Researcher: How does a small helical protein hold on to a surface where positively charged side chains sit beside exposed hydrophobic ones? It has to accommodate the charges while shielding the oily groups from water. That is the problem at this site on 6-O-methylguanine DNA methyltransferase from Acidobacteriota.

The target sequence is: MSAVTAFREAVCAQVARVPRGRVATYGQIAWMAGFPRRPRQVGMVLKGLPEGTDLPWHRIVNRQGHVPSRGRWWGAMLQIARLREEGIEVDDAGDLDLPRYAWDGGDPA

The starting minibinder, of 80 residues, is: SYLEDDFDDVIEDLIEFFIEMYKFDADYANMMLRKIMRAKSNSKRASLLRELIKAVKKEVGDEHKDIVNAFLDLIDYLEQ

This is the structural model for those sequences.
């Protein structure tokens, strides 16, 4: 298995763990995947996921609690809509209260 | 301007990732990185990125669209 494939699989495995109603940052996913210096590449992996994926990519936000709006495929409306469907308060600019919704990354207490 | 400060960091990080994780031609990739970072205009940087994308597609084919899309996003930024 190639190094980049192993990276993609590790990222996807951690994203899959983010619970409904919670969010994680790109840096948190990178750290948990074993690549703490690759948060940008986490975003790259998620942007490349196939349409209709079961992975909860919408639960990944930046460290400011902002849904990044970049170009056509990251359309803020889709990610914001999915977060709102989960009961997460997100304003129309894509900002949420990260401390309120942050996943702690741990196993259940 | 914010992204321009971040641009050099972004391109360097993407090139390093590409060399390490895709085992791409380090001499070519580093040459292109130096050309892009030394370019005097965003138009020249975008042109060099398009050249890099062609080489990347030829080497890695269609299976690695995420790295190509990352370079295309940089071009979109430069041309705004």
């Amino acid at each position: 298995m190639s190094a980049v494939t192993a990276f993609r699989e590790a990222v996807c495995a951690q994203v899959a763990r983010v619970p409904r109603g919670r969010v994680a940052t790109y840096g948190q996913i990178a750290w948990m995947a074993g690549f703490p210096r690759r948060p940008r590449q986490v975003g790259m992996v998620l942007k490349g996921l196939p349409e209709g994926t079961d992975l909860p990519w919408h639960r990944i936000v930046n460290r400011q609690g902002h849904v990044p709006s970049r170009g056509r495929w990251w359309g803020a409306m889709l990610q914001i809509a999915r977060l709102r469907e989960e009961g997460i308060e997100v304003d129309d600019a894509g900002d949420l209260d990260l401390p309120r919704y942050a996943w702690d990354g741990g196993d259940p207490a | 301007s914010y992204l321009e400060d971040d641009f050099d960091d972004v391109i360097e990080d993407l090139i390093e990732f590409f060399i390490e994780m895709y085992k791409f031609d380090a001499d070519y990739a580093n040459m292109m990185l130096r050309k892009i970072m030394r370019a005097k205009s965003n138009s020249k940087r975008a042109s060099l990125l398009r050249e890099l994308i062609k080489a990347v597609k030829k080497e890695v084919g269609d299976e690695h669209k995420d790295i190509v899309n990352a370079f295309l996003d940089l071009i979109d930024y430069l041309e705004q």

Modeller: The binder meets the site mainly through helices 1 and 4. Each variant is made from the baseline, meaning the best design so far, and compared with it. The structures and the effects of all replacements are inferred from computation, not measured.

Researcher: What happens with L to K at position 14 in helix 1, together with H to N at position 64 in helix 4?

Modeller: That variant is a far poorer predicted binder. In the baseline, binder L14 just grazes target Q41, and binder H64 lightly brushes target V4 and R8. The variant cannot be placed reliably, so its contacts are unknown. A lysine may be unwelcome near the target's arginines, but the effects of the two replacements cannot be separated.

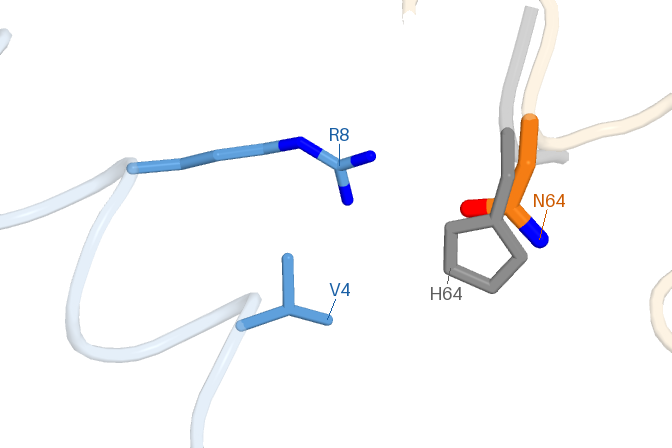
H to N at position 64, laid onto the baseline pose near target V4 and R8, with the old side chain gray, the new one orange and target residues blue. Here and below, any dashes link polar atoms that lie close in one sampled model; the text counts only contacts that most of the models share.

Researcher: And M to W at position 21, in helix 1?

Modeller: Predicted binding is much poorer. Binder M21 rests against a hydrophobic patch made of target A3, V4, F7 and F35, and with tryptophan no convincing arrangement emerges. Both side chains are hydrophobic, so I infer that the broad, rigid ring fits badly where the slender methionine can adapt.

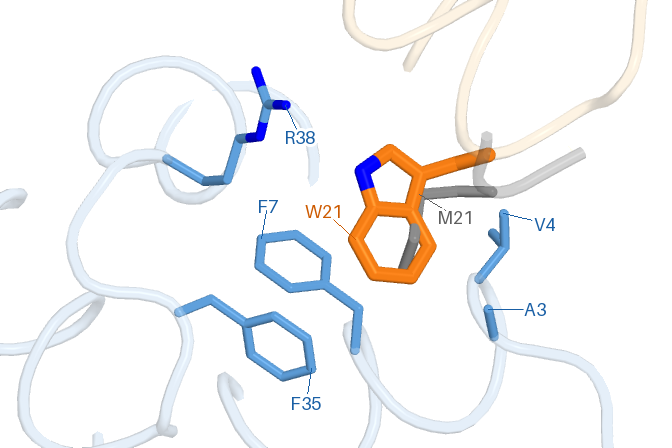
M to W at position 21, with target A3, V4, F7, F35 and R38.

Researcher: What about D to N at position 13 with D to E at position 66?

Modeller: Together they give a far poorer predicted binder. On helix 1, binder D13 forms salt bridges with target R38 and R40 and a hydrogen bond to Q41. On helix 4, binder D66 pairs with target R8 and lies against M44. Asparagine removes a charge, while glutamate moves one outward. Either could explain why the variant has no dependable placement.

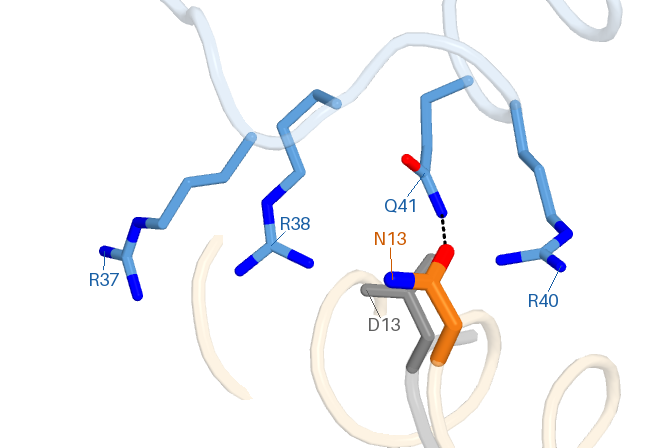
D to N at position 13, with target R37, R38, R40 and Q41.

Researcher: How does D to Y at position 13 fare alongside M to S at position 21?

Modeller: This is also a much poorer predicted binder, with an uncertain position on the target. Tyrosine cannot supply the aspartate's charge to target R38 and R40, and serine offers little to the hydrophobic patch that methionine covers. The loss could come from either or both.

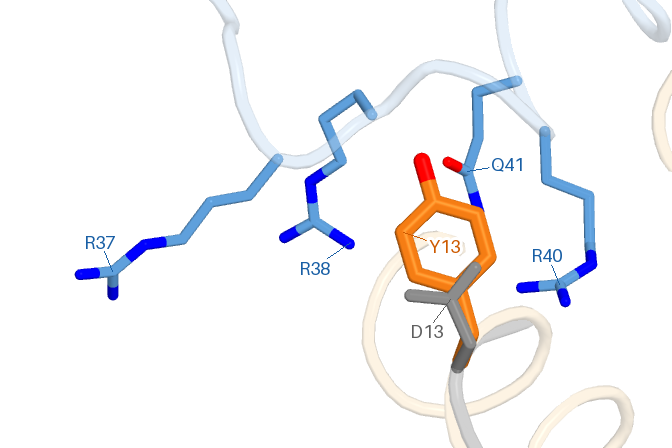
D to Y at position 13, laid onto the baseline pose, with target R37, R38, R40 and Q41.

Researcher: Take V to I at position 10 and M to L at position 21, both in helix 1.

Modeller: The result is a far poorer predicted binder. Binder V10 leans against target R40, and binder M21 covers the patch around target V4. Both replacements stay hydrophobic but alter shape, adding a carbon at 10 and a branch at 21. No trustworthy complex results, so the contacts cannot tell us which matters.

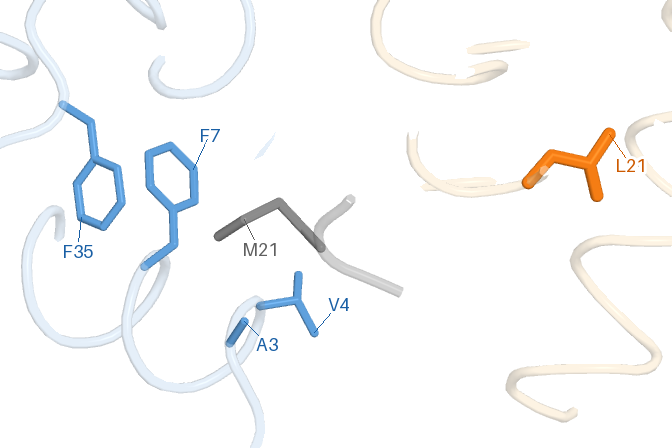
M to L at position 21, laid onto the baseline pose, with target A3, V4, F7 and F35.

Researcher: What does F to L at position 18, in the same helix, do?

Modeller: It makes a better predicted binder and becomes the baseline. Neither side chain keeps steady contact with the target, but elsewhere binder E63 gains a hydrogen bond to target T5. The smaller leucine may let the helices settle differently, though that indirect route is only an inference.

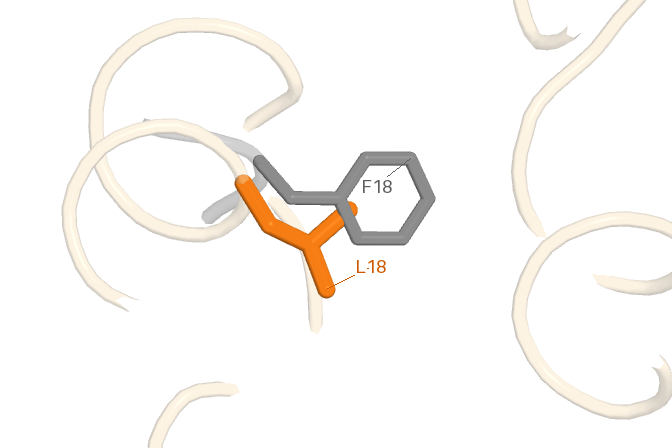
F to L at position 18, with no target residue close enough to be drawn.

Researcher: With L18 in place, what about E to L at position 63 and H to G at position 64, in helix 4?

Modeller: Predicted binding is better, and both replacements are carried forward. Binder E63 hydrogen-bonds to target S2 and T5 and touches V4. Leucine gives up those bonds but keeps the contact with V4, a natural partner for a hydrophobic side chain. Position 64 has no steady target contact before or after, and binder M21 regains contact with target F35. Neither replacement can take the credit alone.

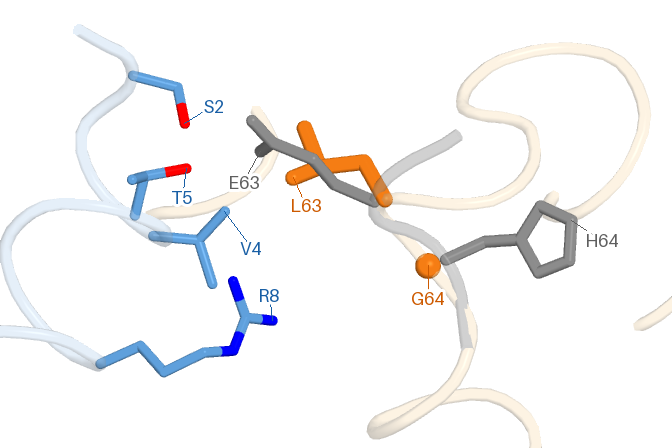
E to L at position 63 and H to G at position 64, with target S2, V4, T5 and R8.

Researcher: And F to N at position 17 with Y to F at position 77?

Modeller: That pair yields a much poorer predicted binder. From helix 1, binder F17 spans target V4, F7, R38, Q41 and M44, whereas asparagine reaches only Q41. Binder D13 loses its salt bridge to target R38, and binder M21 loses both target F35 and a backbone hydrogen bond with V4. New contacts, from binder L14 to target M44 and binder M21 to target R38, do not compensate. Position 77, in helix 4, has no steady contact either way, so the missing ring at 17 is the likelier cause, though it is not isolated.

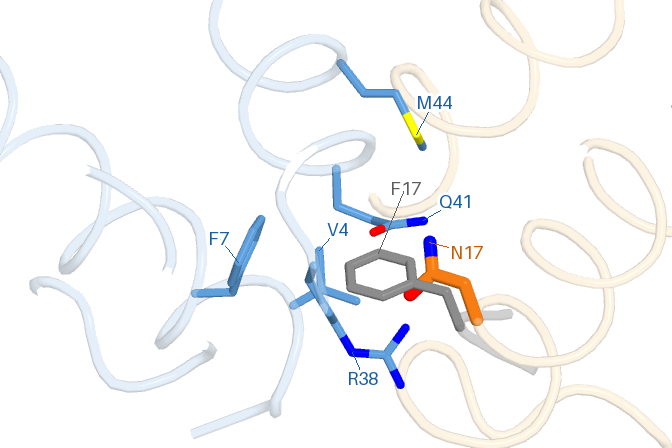
F to N at position 17, with target V4, F7, R38, Q41 and M44.

Researcher: How about D to T at position 66 alone?

Modeller: It is a far poorer predicted binder, with no reliable placement. The aspartate sits against target M44 and forms a salt bridge with R8. Threonine is neutral and branches close to the backbone, so it probably cannot replace that pairing.

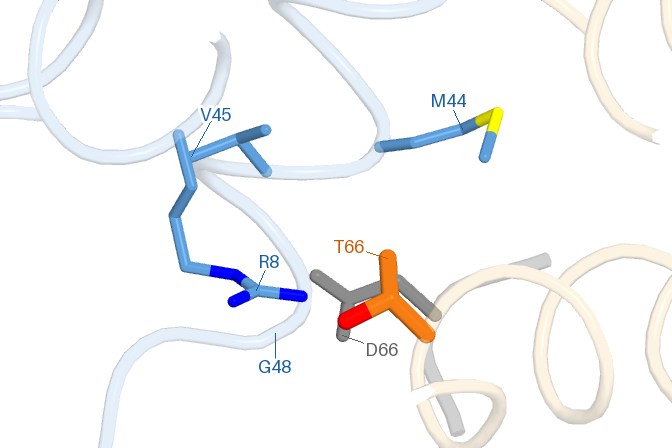
D to T at position 66, with target R8, M44, V45 and G48.

Researcher: What comes of D to E at position 13?

Modeller: A much poorer predicted binder, despite the unchanged charge. Glutamate still touches target R40 and Q41 and keeps the salt bridge to R40, but the bridge to R38 and the hydrogen bond to Q41 are gone. Its extra carbon seems to carry the carboxylate beyond the spot where it can serve these partners together.

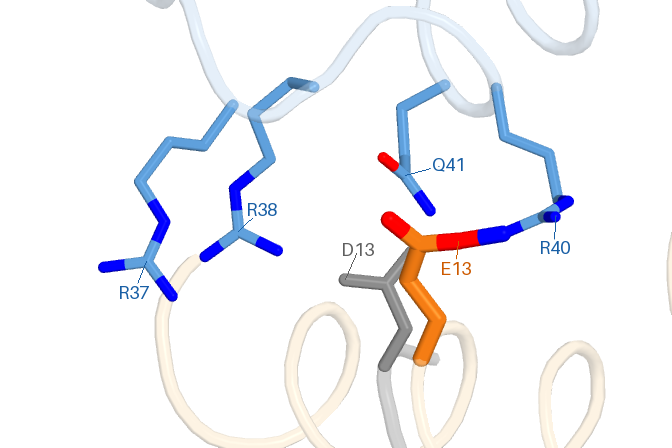
D to E at position 13, with target R37, R38, R40 and Q41.

Researcher: And F to K at position 17?

Modeller: Predicted binding is far poorer, and the new contacts cannot be read with confidence. Lysine removes the ring that covers target V4, F7 and M44 and brings a positive charge near R38. As with asparagine, the result suggests that this position needs a broad hydrophobic surface.

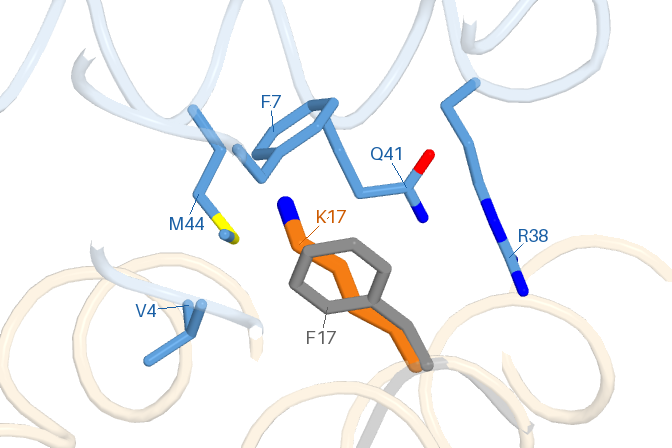
F to K at position 17, laid onto the baseline pose, with target V4, F7, R38, Q41 and M44.

Researcher: What about its neighbour in helix 1, E to K at position 16?

Modeller: This variant is a far poorer predicted binder. Binder E16 only skims target R38, and lysine makes no lasting contact, so direct contacts hardly explain the size of the loss. Charges act at a distance, however, and reversing one near several arginines may turn attraction into repulsion.

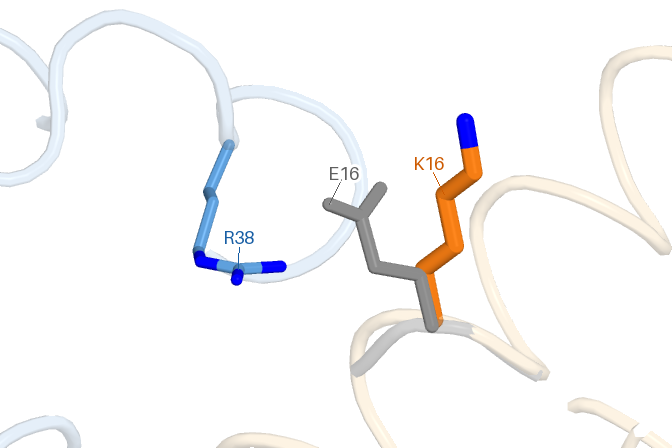
E to K at position 16, with target R38.

Researcher: How does D to L at position 13 compare?

Modeller: It gives a much poorer predicted binder, without a well-defined complex. Leucine branches as aspartate does, but can form neither the salt bridges to target R38 and R40 nor the hydrogen bond to Q41. Taken with glutamate, it suggests that both charge and reach matter here.

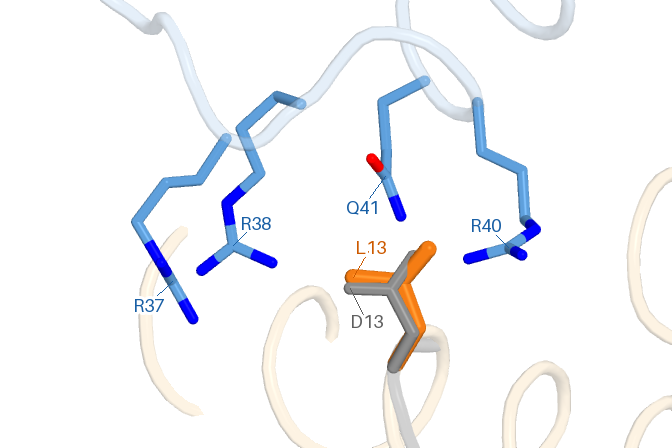
D to L at position 13, laid onto the baseline pose, with target R37, R38, R40 and Q41.

Researcher: In the binder's opening loop, what about Y to Q at position 2 with D to Y at position 5?

Modeller: Those replacements make a far poorer predicted binder. Binder Y2 lies against target R40, while binder D5 forms a salt bridge with it. Neither new residue holds a steady contact. The loop appears to help enclose that arginine, though each residue's share is unresolved.

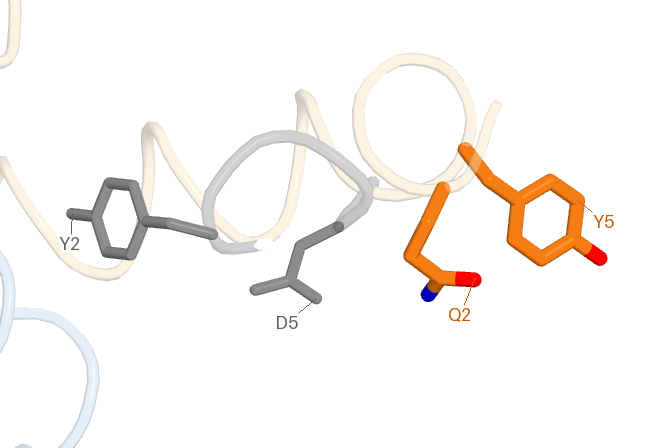
Y to Q at position 2 and D to Y at position 5, with the old binder laid onto the new pose and no target residue close enough to be drawn.

Researcher: What happens with L to F at position 14?

Modeller: The variant is a far better predicted binder and becomes the baseline. Where leucine only grazes target Q41, phenylalanine rests against R40, Q41 and M44. The larger ring plausibly fills spare room along the nonpolar parts of those side chains. Binder D13 loses its close packing with target R40 but keeps the salt bridge, and binder A70 loses contact with target M44.

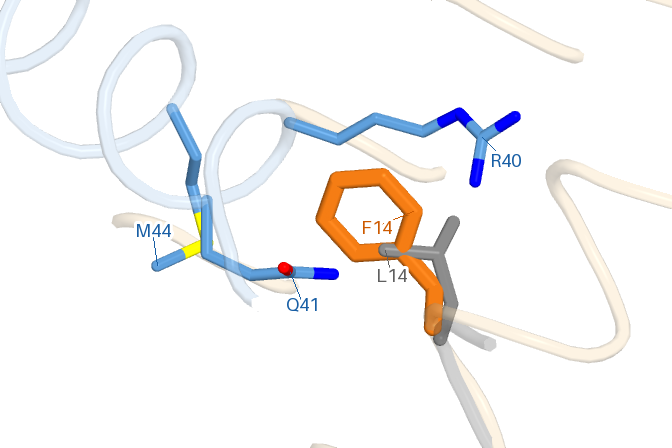
L to F at position 14, with target R40, Q41 and M44.

Researcher: On that baseline, what does M to L at position 21 do by itself?

Modeller: Predicted binding is about the same, so the baseline keeps methionine. Leucine retains target A3 and V4, including the backbone hydrogen bond, but loses F7 and F35. Meanwhile binder Y2 gains contact with target M44, and binder E16 forms a salt bridge with target R38. This casts suspicion on isoleucine at 10 in the earlier pair, but the baseline has changed, so it does not settle the matter.

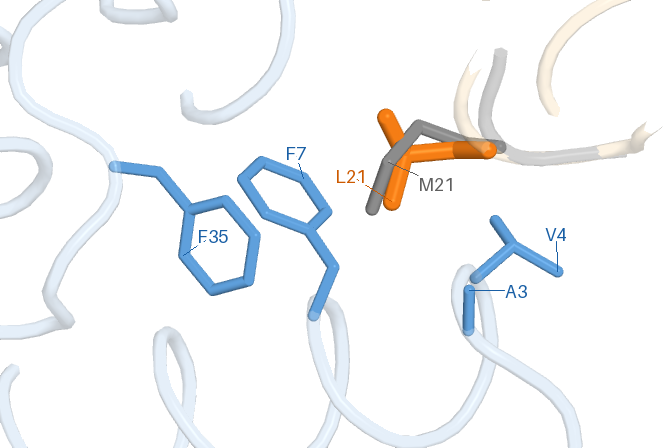
M to L at position 21, with target A3, V4, F7 and F35.

Researcher: Which design ranks highest overall?

Modeller: The one carrying F14, L18, L63 and G64. It is a far better predicted binder than the start, with a confidently modelled interface.

Its sequence is: SYLEDDFDDVIEDFIEFLIEMYKFDADYANMMLRKIMRAKSNSKRASLLRELIKAVKKEVGDLGKDIVNAFLDLIDYLEQ

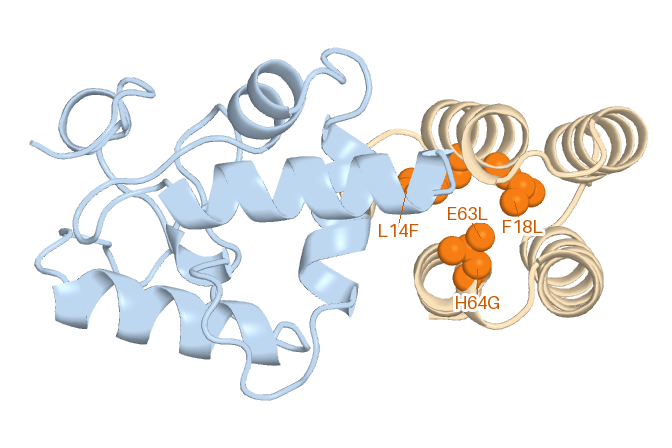
The whole final complex, with the target pale blue, the binder pale orange and the side chains that differ from the start as orange spheres.

Researcher: So what does this target want from a binder?

Modeller: The predictions favor a hydrophobic centre bordered by well-placed acids. On binder helix 1, that means phenylalanines at 14 and 17 against target Q41 and M44, and methionine or leucine at 21 beside target A3 and V4. They favor aspartate at 13 for target R38, R40 and Q41, aspartate at 66 for target R8, and keeping the binder's Y2 and D5 together by target R40. Binder L18 seems to help indirectly, and L63 with G64 helps as a pair.

They argue against lysine at 16 or 17, tryptophan at 21, threonine in place of the acid at 66, and either lengthening or neutralizing the aspartate at 13.